# Antibody Fv recognition of an Acidimicrobiaceae monooxygenase

The target was an antibiotic biosynthesis monooxygenase from an Acidimicrobiaceae bacterium.

Target sequence: MLIVAGTINVDPADVPLLRAAAALMMAATHQEPGNIEYVFSVSVADPGNVQIFEIWESADDLEKHFTLPHMATFQSTLKELTITGRALHRYEVASSEPM

Starting Fv, numbered sequentially along each chain: VH: QVQLQQSGAELVKPGASVKISCKASGVDLKKLILNWVKQRPGKGLEWIGQILLSEGATNYNGKFKGKATLTADKSSSTAYMQLSSLSSEDSAVYFCARIVFYESKDNDDYWGQGTSVTVSS VL: DIQMTQTTSSLSASLGDRVTISCRASQDISNYLNWYQQKPDGTVKLLIYYTNKLYSGVPSRFSGSGSGTDYSLTISNLEQEDIATYFCQQLKSYPFTFGGGTKLEIK

In silico complex, binder last:
């Protein structure tokens, strides 16, 4: 089990374009085998700060995700945005328990 | 089970616009990406674009930008396609479809019955 | 755009025959290919997804194969109900382009 988590910072003027592209990206990604969670969230305190949270069953599932057409379209949209920062990490999950 | 019910046949004049509908049932709207496909005799099938029903987000084939406009009404579970500035080249059967593409987690592929649009002078 | 080519636009075969319909992509599509059947009444149904996965409710006489740019649909033991036009579609990249179709007639 893997978690991909972090942030991207965009010019707040670009958030409407990002929101539209992200909605399609999330819906298509949720159909992938091995996707457990895939969420983009905009900070209420900082509208240019976008939180990213993903859970994948395996590294192979995440690798396949990067080859799919909705990923390519989303990456093309990102190239049109003013991105002022990125901090994304991949975490291998040692254990997961309900609280 | 997913069902896609399309609106009836349209006979329209050149230069007009037409709006056809596709009503979805039996599916979680948050997951439903609807595709639109054009079929003309002798031209085969052309993918027009897709729409996420719940949010209205779209992705178009560049050939159809400016010709087709996809919209959605979440409250009625209905997607719409408007075709503008109609010409004889727009005479076709138009399908809405949910398309499976990968080792599908939820293996639902459905095509609507098609809507015939005839543009005649 | 990825072009999909079905070089055979129509073919005739006899009941019980085995036929193969070919589909070629202009570039690698990494097995992201579906096969559809369109009946004479216009109804479209999925037969095969992801090159070789049989869709639920489809008879096992339908099978798919291929990789890279070259793909095929095989229909064994042809039945009267197999009179239809068969299309391939790639789903590797947008726009999701279709082959021109192969019309199957039974002698």

However plausible, the structures and binding effects described here were all computed, not measured.

## 1. VH I33V/A57P

Introducing VH I33V/A57P was predicted to lower binding sharply. In the parent, I33 (CDR-H1) lay against the target's helical L24, A27 and A28, and A57 (CDR-H2) against A20 and L24. Valine shortens a side chain and proline constrains the backbone, but the mutant could not be placed reliably, leaving the cause unresolved.

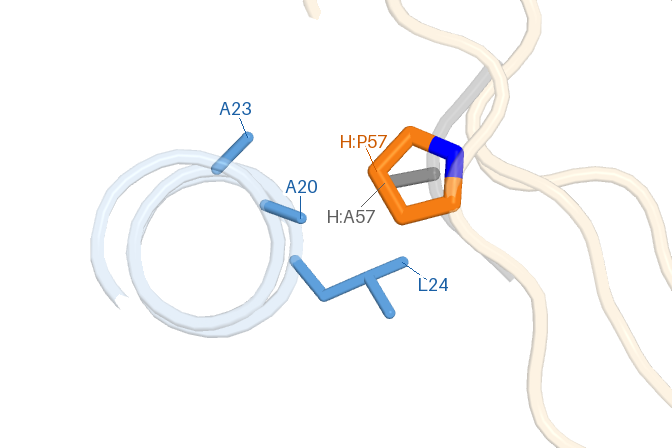
VH A57P near target A20, A23 and L24, with the old side chain gray, the new one orange and target residues blue. Only one of the repeated predictions is pictured each time, with dashes for its possible hydrogen bonds; the text goes by what most predictions agree on, which may be fewer bonds.

## 2. VH K31R/F101M

Modelled engagement of the target by the VH K31R/F101M mutant intensified. In CDR-H1, K31 had only grazed target Q31, whereas arginine reached A27 and hydrogen-bonded to H30. In CDR-H3, flexible methionine exchanged the phenylalanine's contact with target H70 for one with P69. Either edit could have helped, and both passed into the new parent.

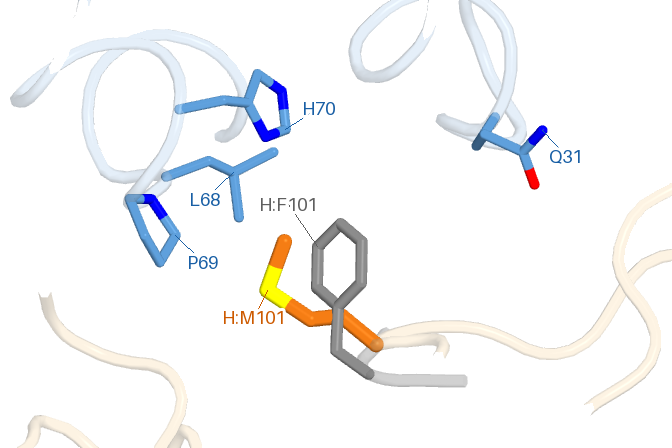
VH F101M beside target Q31, L68, P69 and H70.

## 3. VH M101D and VL K92I

With VH M101D and VL K92I applied, predicted binding was reduced. Aspartate lost the methionine's hold on target P69, whose nonpolar ring offers a carboxylate little. Residue 92 (CDR-L3) merely brushed P69 in either form. The parent's salt bridge from VH E55 to target R19 also disappeared, and neither edit was kept.

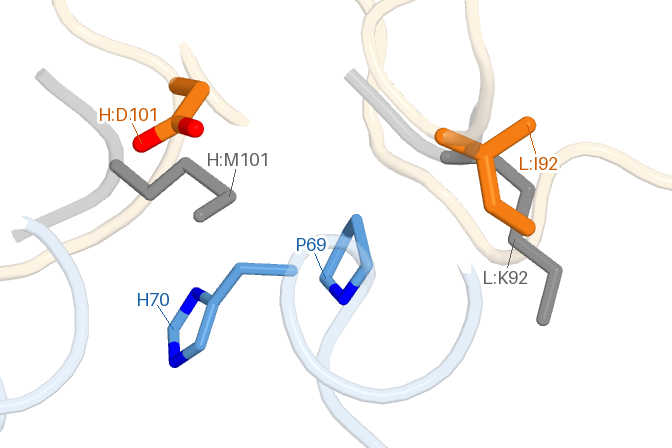
VL K92I and VH M101D with target P69 and H70.

## 4. VH E55I

The predicted effect of VH E55I was weaker binding. Isoleucine preserved this CDR-H2 position's contact with target A23 but could not replace the salt bridge to R19. Charge pairing apparently mattered more here than added hydrophobicity, and the glutamate stayed.

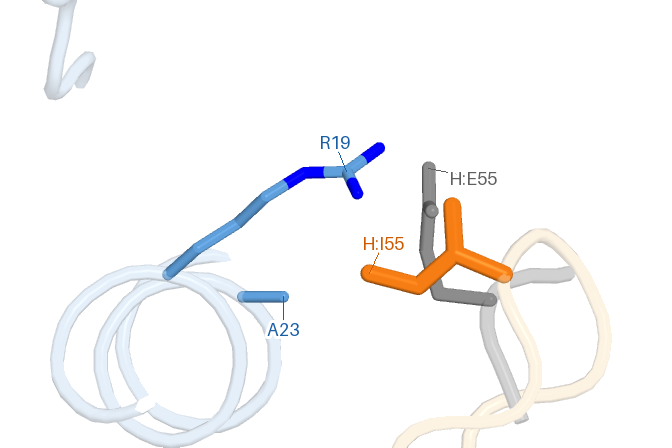
VH E55I beside target R19 and A23.

## 5. VH M101E

Introducing VH M101E lowered computed binding. Glutamate, like aspartate, found no lasting partner in place of target P69. Neighboring VH Y102 gained contacts with target A28 and H70 but left P33. Since glutamate approaches methionine in length, charge was the likelier problem, and M101 was retained.

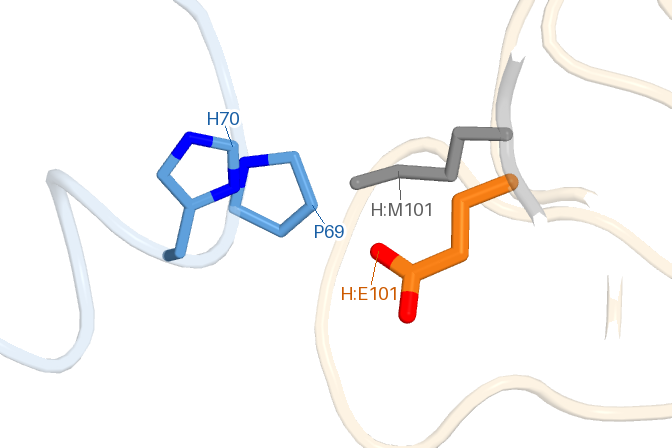
VH M101E near target P69 and H70.

## 6. VL Y94H

Engagement by the VL Y94H mutant strengthened in the prediction. The CDR-L3 tyrosine had rested against target T73, which the smaller histidine scarcely reached. The benefit may have been indirect: VH Y102 gave up target P33 to pack against and hydrogen-bond with H70, while VH S104 met target Q31. This mutant became the parent.

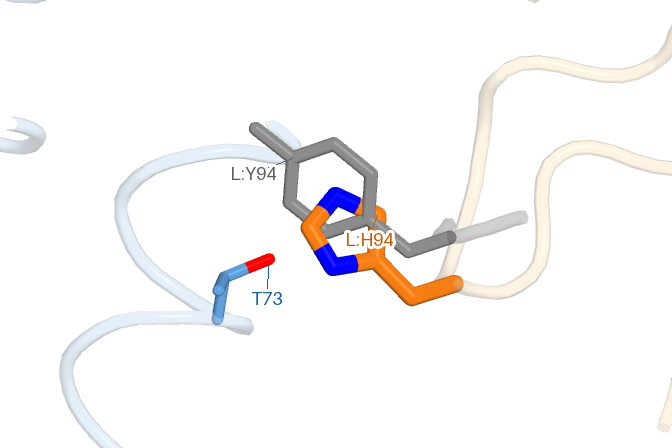
VL Y94H next to target T73.

## 7. VH R31T/L52F

With VH R31T/L52F applied, expected binding was greatly reduced. Threonine hydrogen-bonded to target Q31 but surrendered the arginine's contacts with A27 and H30. In CDR-H2, L52 had spanned target A23, L24 and A27; phenylalanine lost L24, perhaps because a rigid ring fitted the helix less well. The VH E55 bridge to target R19 broke too, and both edits were dropped.

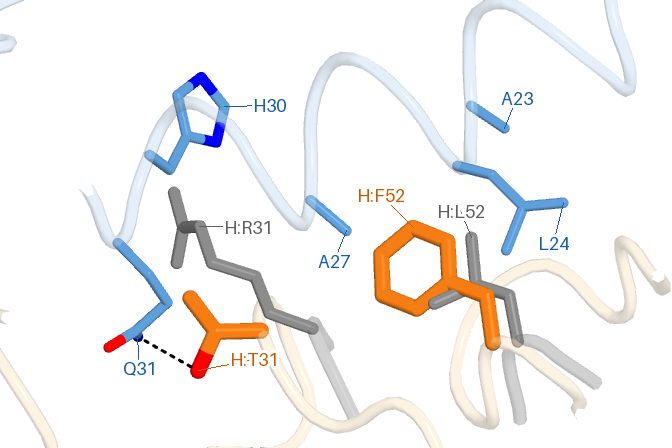
VH L52F and R31T along target A23, L24, A27, H30 and Q31.

## 8. VH R31K/E103K and VL H94F/F96Y

The computed effect of VH R31K/E103K with VL H94F/F96Y was stronger binding. K31 lost the hydrogen bond to target H30, and K103 (CDR-H3) made no persistent contact where glutamate had skimmed P33. In CDR-L3, F94 settled against target P69, a natural pairing of aromatic ring and proline, while Y96 approached it only lightly.

The pose shifted. VH I33 gained target A28, VH N59 hydrogen-bonded to T73, and VH M101 met E32, while VH L52 and A57 released A27 and A20, respectively. No single edit could be credited, and all four entered the parent.

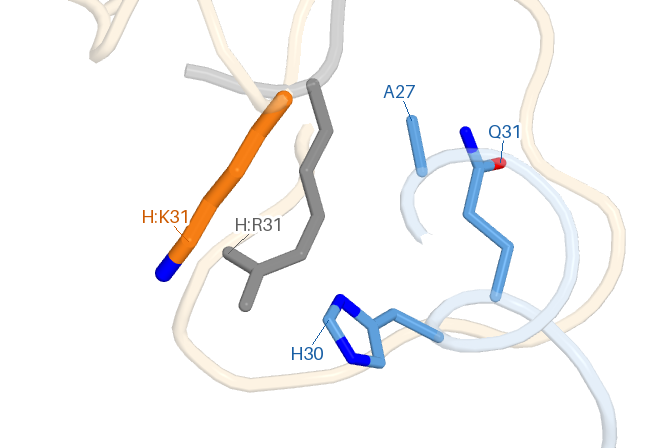
VH R31K near target A27, H30 and Q31.

## 9. VH K31R/K103E

Introducing VH K31R/K103E was predicted to weaken binding. Arginine recovered target A27 and the H30 hydrogen bond, and glutamate again skimmed P33. The pose moved, however, separating VH I33 from target A27 and A28, and VH N59 from its hydrogen bond with T73. The local gains apparently fell short of these losses, and the parent stood.

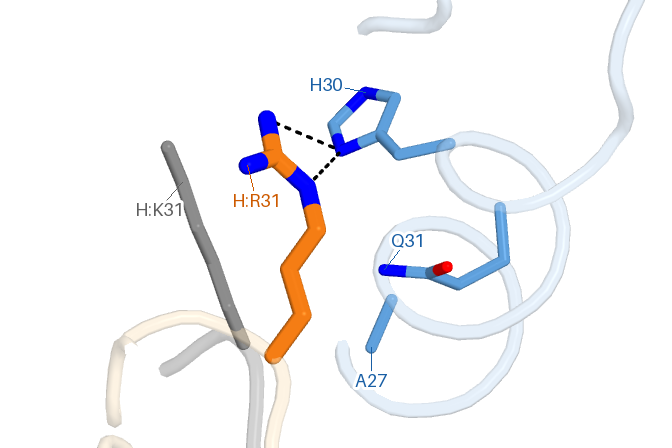
VH K31R beside target A27, H30 and Q31.

## 10. VH Y102R

Predicted engagement by the VH Y102R mutant waned. The CDR-H3 tyrosine had lain against target P33 and shared a backbone hydrogen bond with Q31. Arginine instead bonded to the backbone of target H30, E32 and N35, while VH M101 lost L68 and VL Y32 lost P33. The new polar bonds seemed poor compensation for that nonpolar packing, and tyrosine was kept.

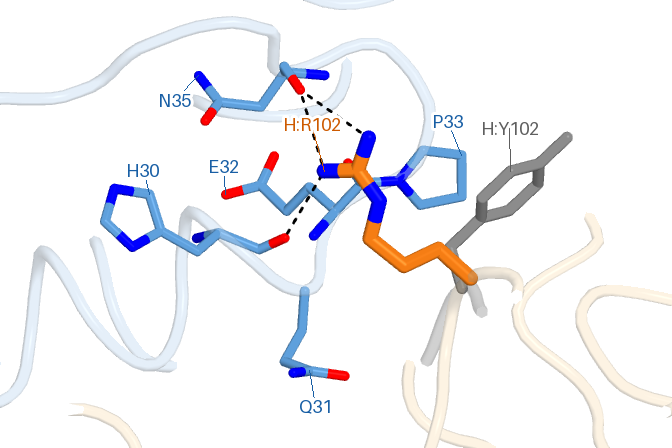
VH Y102R among target H30, Q31, E32, P33 and N35.

## 11. VH I33W and VL Y32R/S93G/F94D

With VH I33W and VL Y32R/S93G/F94D applied, modelled binding fell steeply. In the parent, VH I33 fitted against the target's L24 helix, VL Y32 (CDR-L1) covered P33 and L68, and VL F94 met P69, which VL S93 only grazed. Tryptophan may have crowded the helix, and charges may have spoiled the aromatic contacts, but no dependable pose emerged to show this. All four edits were discarded.

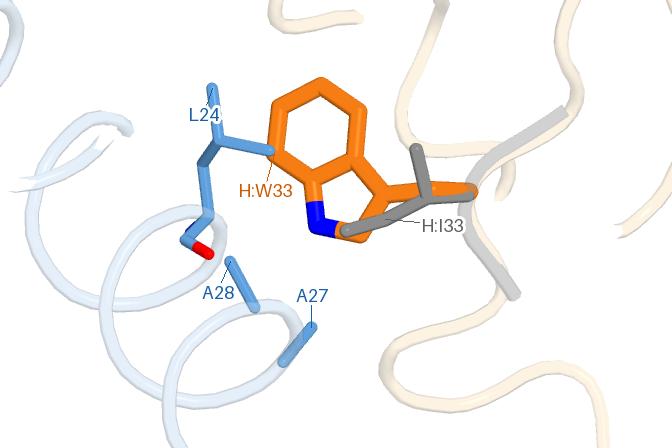
VH I33W, laid onto the parent's pose, with target L24, A27 and A28.

## 12. VH K103E

The expected effect of VH K103E alone was weaker binding. Although lysine had no stable partner and glutamate only brushed target P33, the pose shifted as in mutant 9, costing the same VH I33 and N59 contacts. Direct contacts at 103 did not explain this; longer-range repulsion from the acidic target, perhaps from E32, was one possibility. Lysine remained.

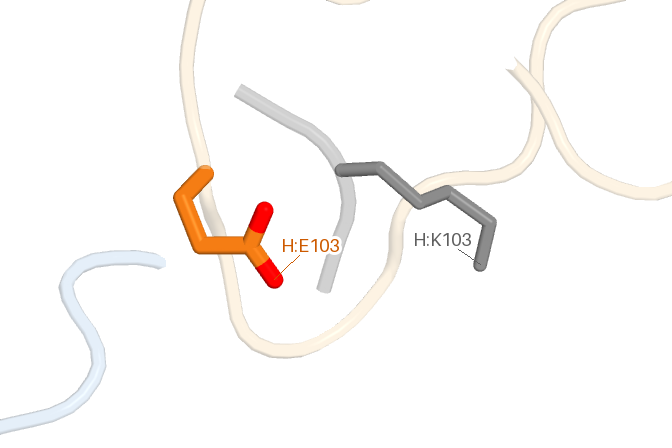
The VH K103E site, with the parent laid onto the mutant's pose and no target residue near enough to draw.

## 13. VH K31R and VL L91W

Introducing VH K31R with VL L91W lowered predicted binding. Arginine again bonded to target H30, and the CDR-L3 tryptophan pressed against L68, which leucine had hardly reached. VH M101 lost target L68 and E32 while gaining H70, and the VH N59 bond to T73 vanished. The indole may have displaced the methionine, though its effect was not isolated. Neither edit was adopted.

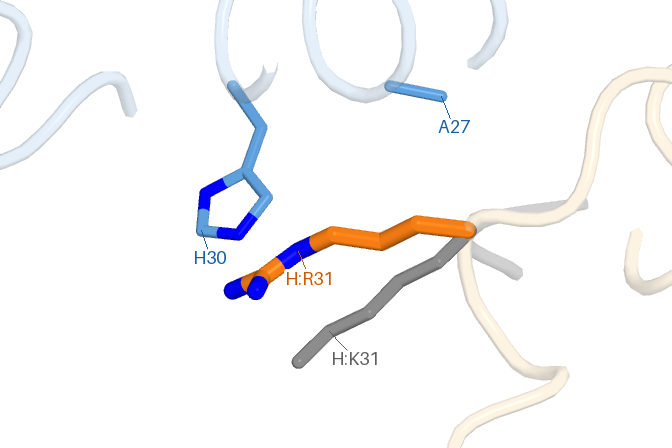
VH K31R near target A27 and H30.

## 14. VL Y32K

Computed engagement by the VL Y32K mutant waned markedly. Lysine still touched target L68 but lost P33, suggesting that a broad ring was needed to span these two loop residues. VH Y102 also lost its backbone bond to target Q31, and VH N59 its bond to T73. The parent was unchanged.

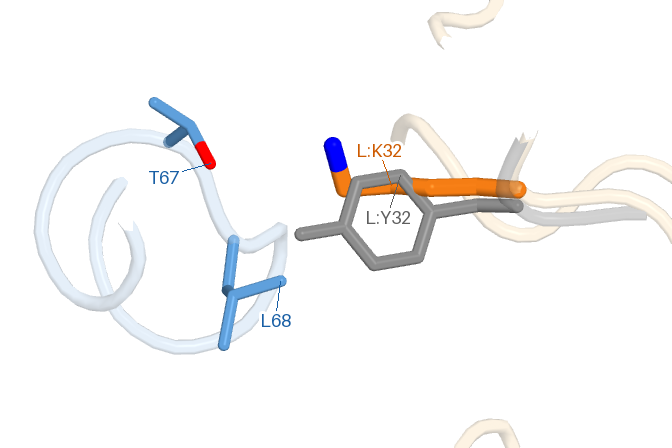
VL Y32K with target T67 and L68, the parent laid onto the mutant's pose.

## 15. VL Y32D/K92Y

With VL Y32D/K92Y applied, predicted binding was much reduced. Aspartate formed a salt bridge with target K64 but abandoned P33 and L68, and VL Y50 lost its own hydrogen bond to K64. Tyrosine at 92 forfeited the lysine's hydrogen bonds to the side chain and backbone of target T67. The new charge pair apparently could not repay these losses, and the edits were set aside.

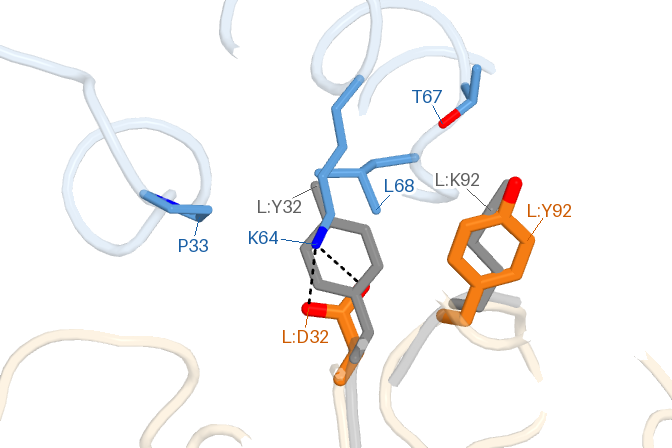
VL Y32D/K92Y with target P33, K64, T67 and L68.

## What the predictions favored

The best design was mutant 8, which carried VH F101M/E103K and VL Y94F/F96Y relative to the start. Its interface was modelled with confidence, and its predicted binding was far stronger.

Final Fv: VH: QVQLQQSGAELVKPGASVKISCKASGVDLKKLILNWVKQRPGKGLEWIGQILLSEGATNYNGKFKGKATLTADKSSSTAYMQLSSLSSEDSAVYFCARIVMYKSKDNDDYWGQGTSVTVSS VL: DIQMTQTTSSLSASLGDRVTISCRASQDISNYLNWYQQKPDGTVKLLIYYTNKLYSGVPSRFSGSGSGTDYSLTISNLEQEDIATYFCQQLKSFPYTFGGGTKLEIK

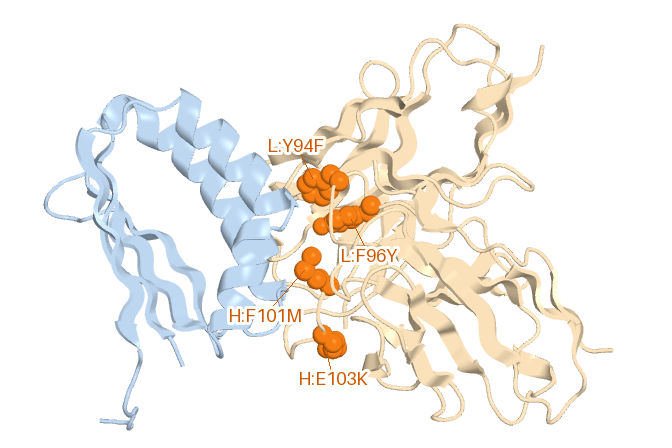
The final complex, with the target pale blue, the Fv pale orange and side chains differing from the start as orange spheres.

Along the target helix from A23 to A28, the best model used aliphatic VH I33, L52 and A57, with acidic VH E55 paired to R19. Around target P33, L68 and P69, the predictions favored aromatic rings at VL 32, VL 94 and VH 102, and uncharged methionine at VH 101. Hydrogen bonds completed the interface, from VH N59 to target T73, VL Y50 to K64 and VL K92 to T67. Lysine was preferred to glutamate at VH 103 despite making no steady contact.

The predictions disfavored charges at VL 32 and VH 102, acids at VH 101, and removal of the VH E55 carboxylate. Larger rings at VH 33, VH 52 and VL 91 also fared poorly, though only in combination with other edits. Overall, this target appeared to reward preserved nonpolar packing more than new polar bonds gained at its expense.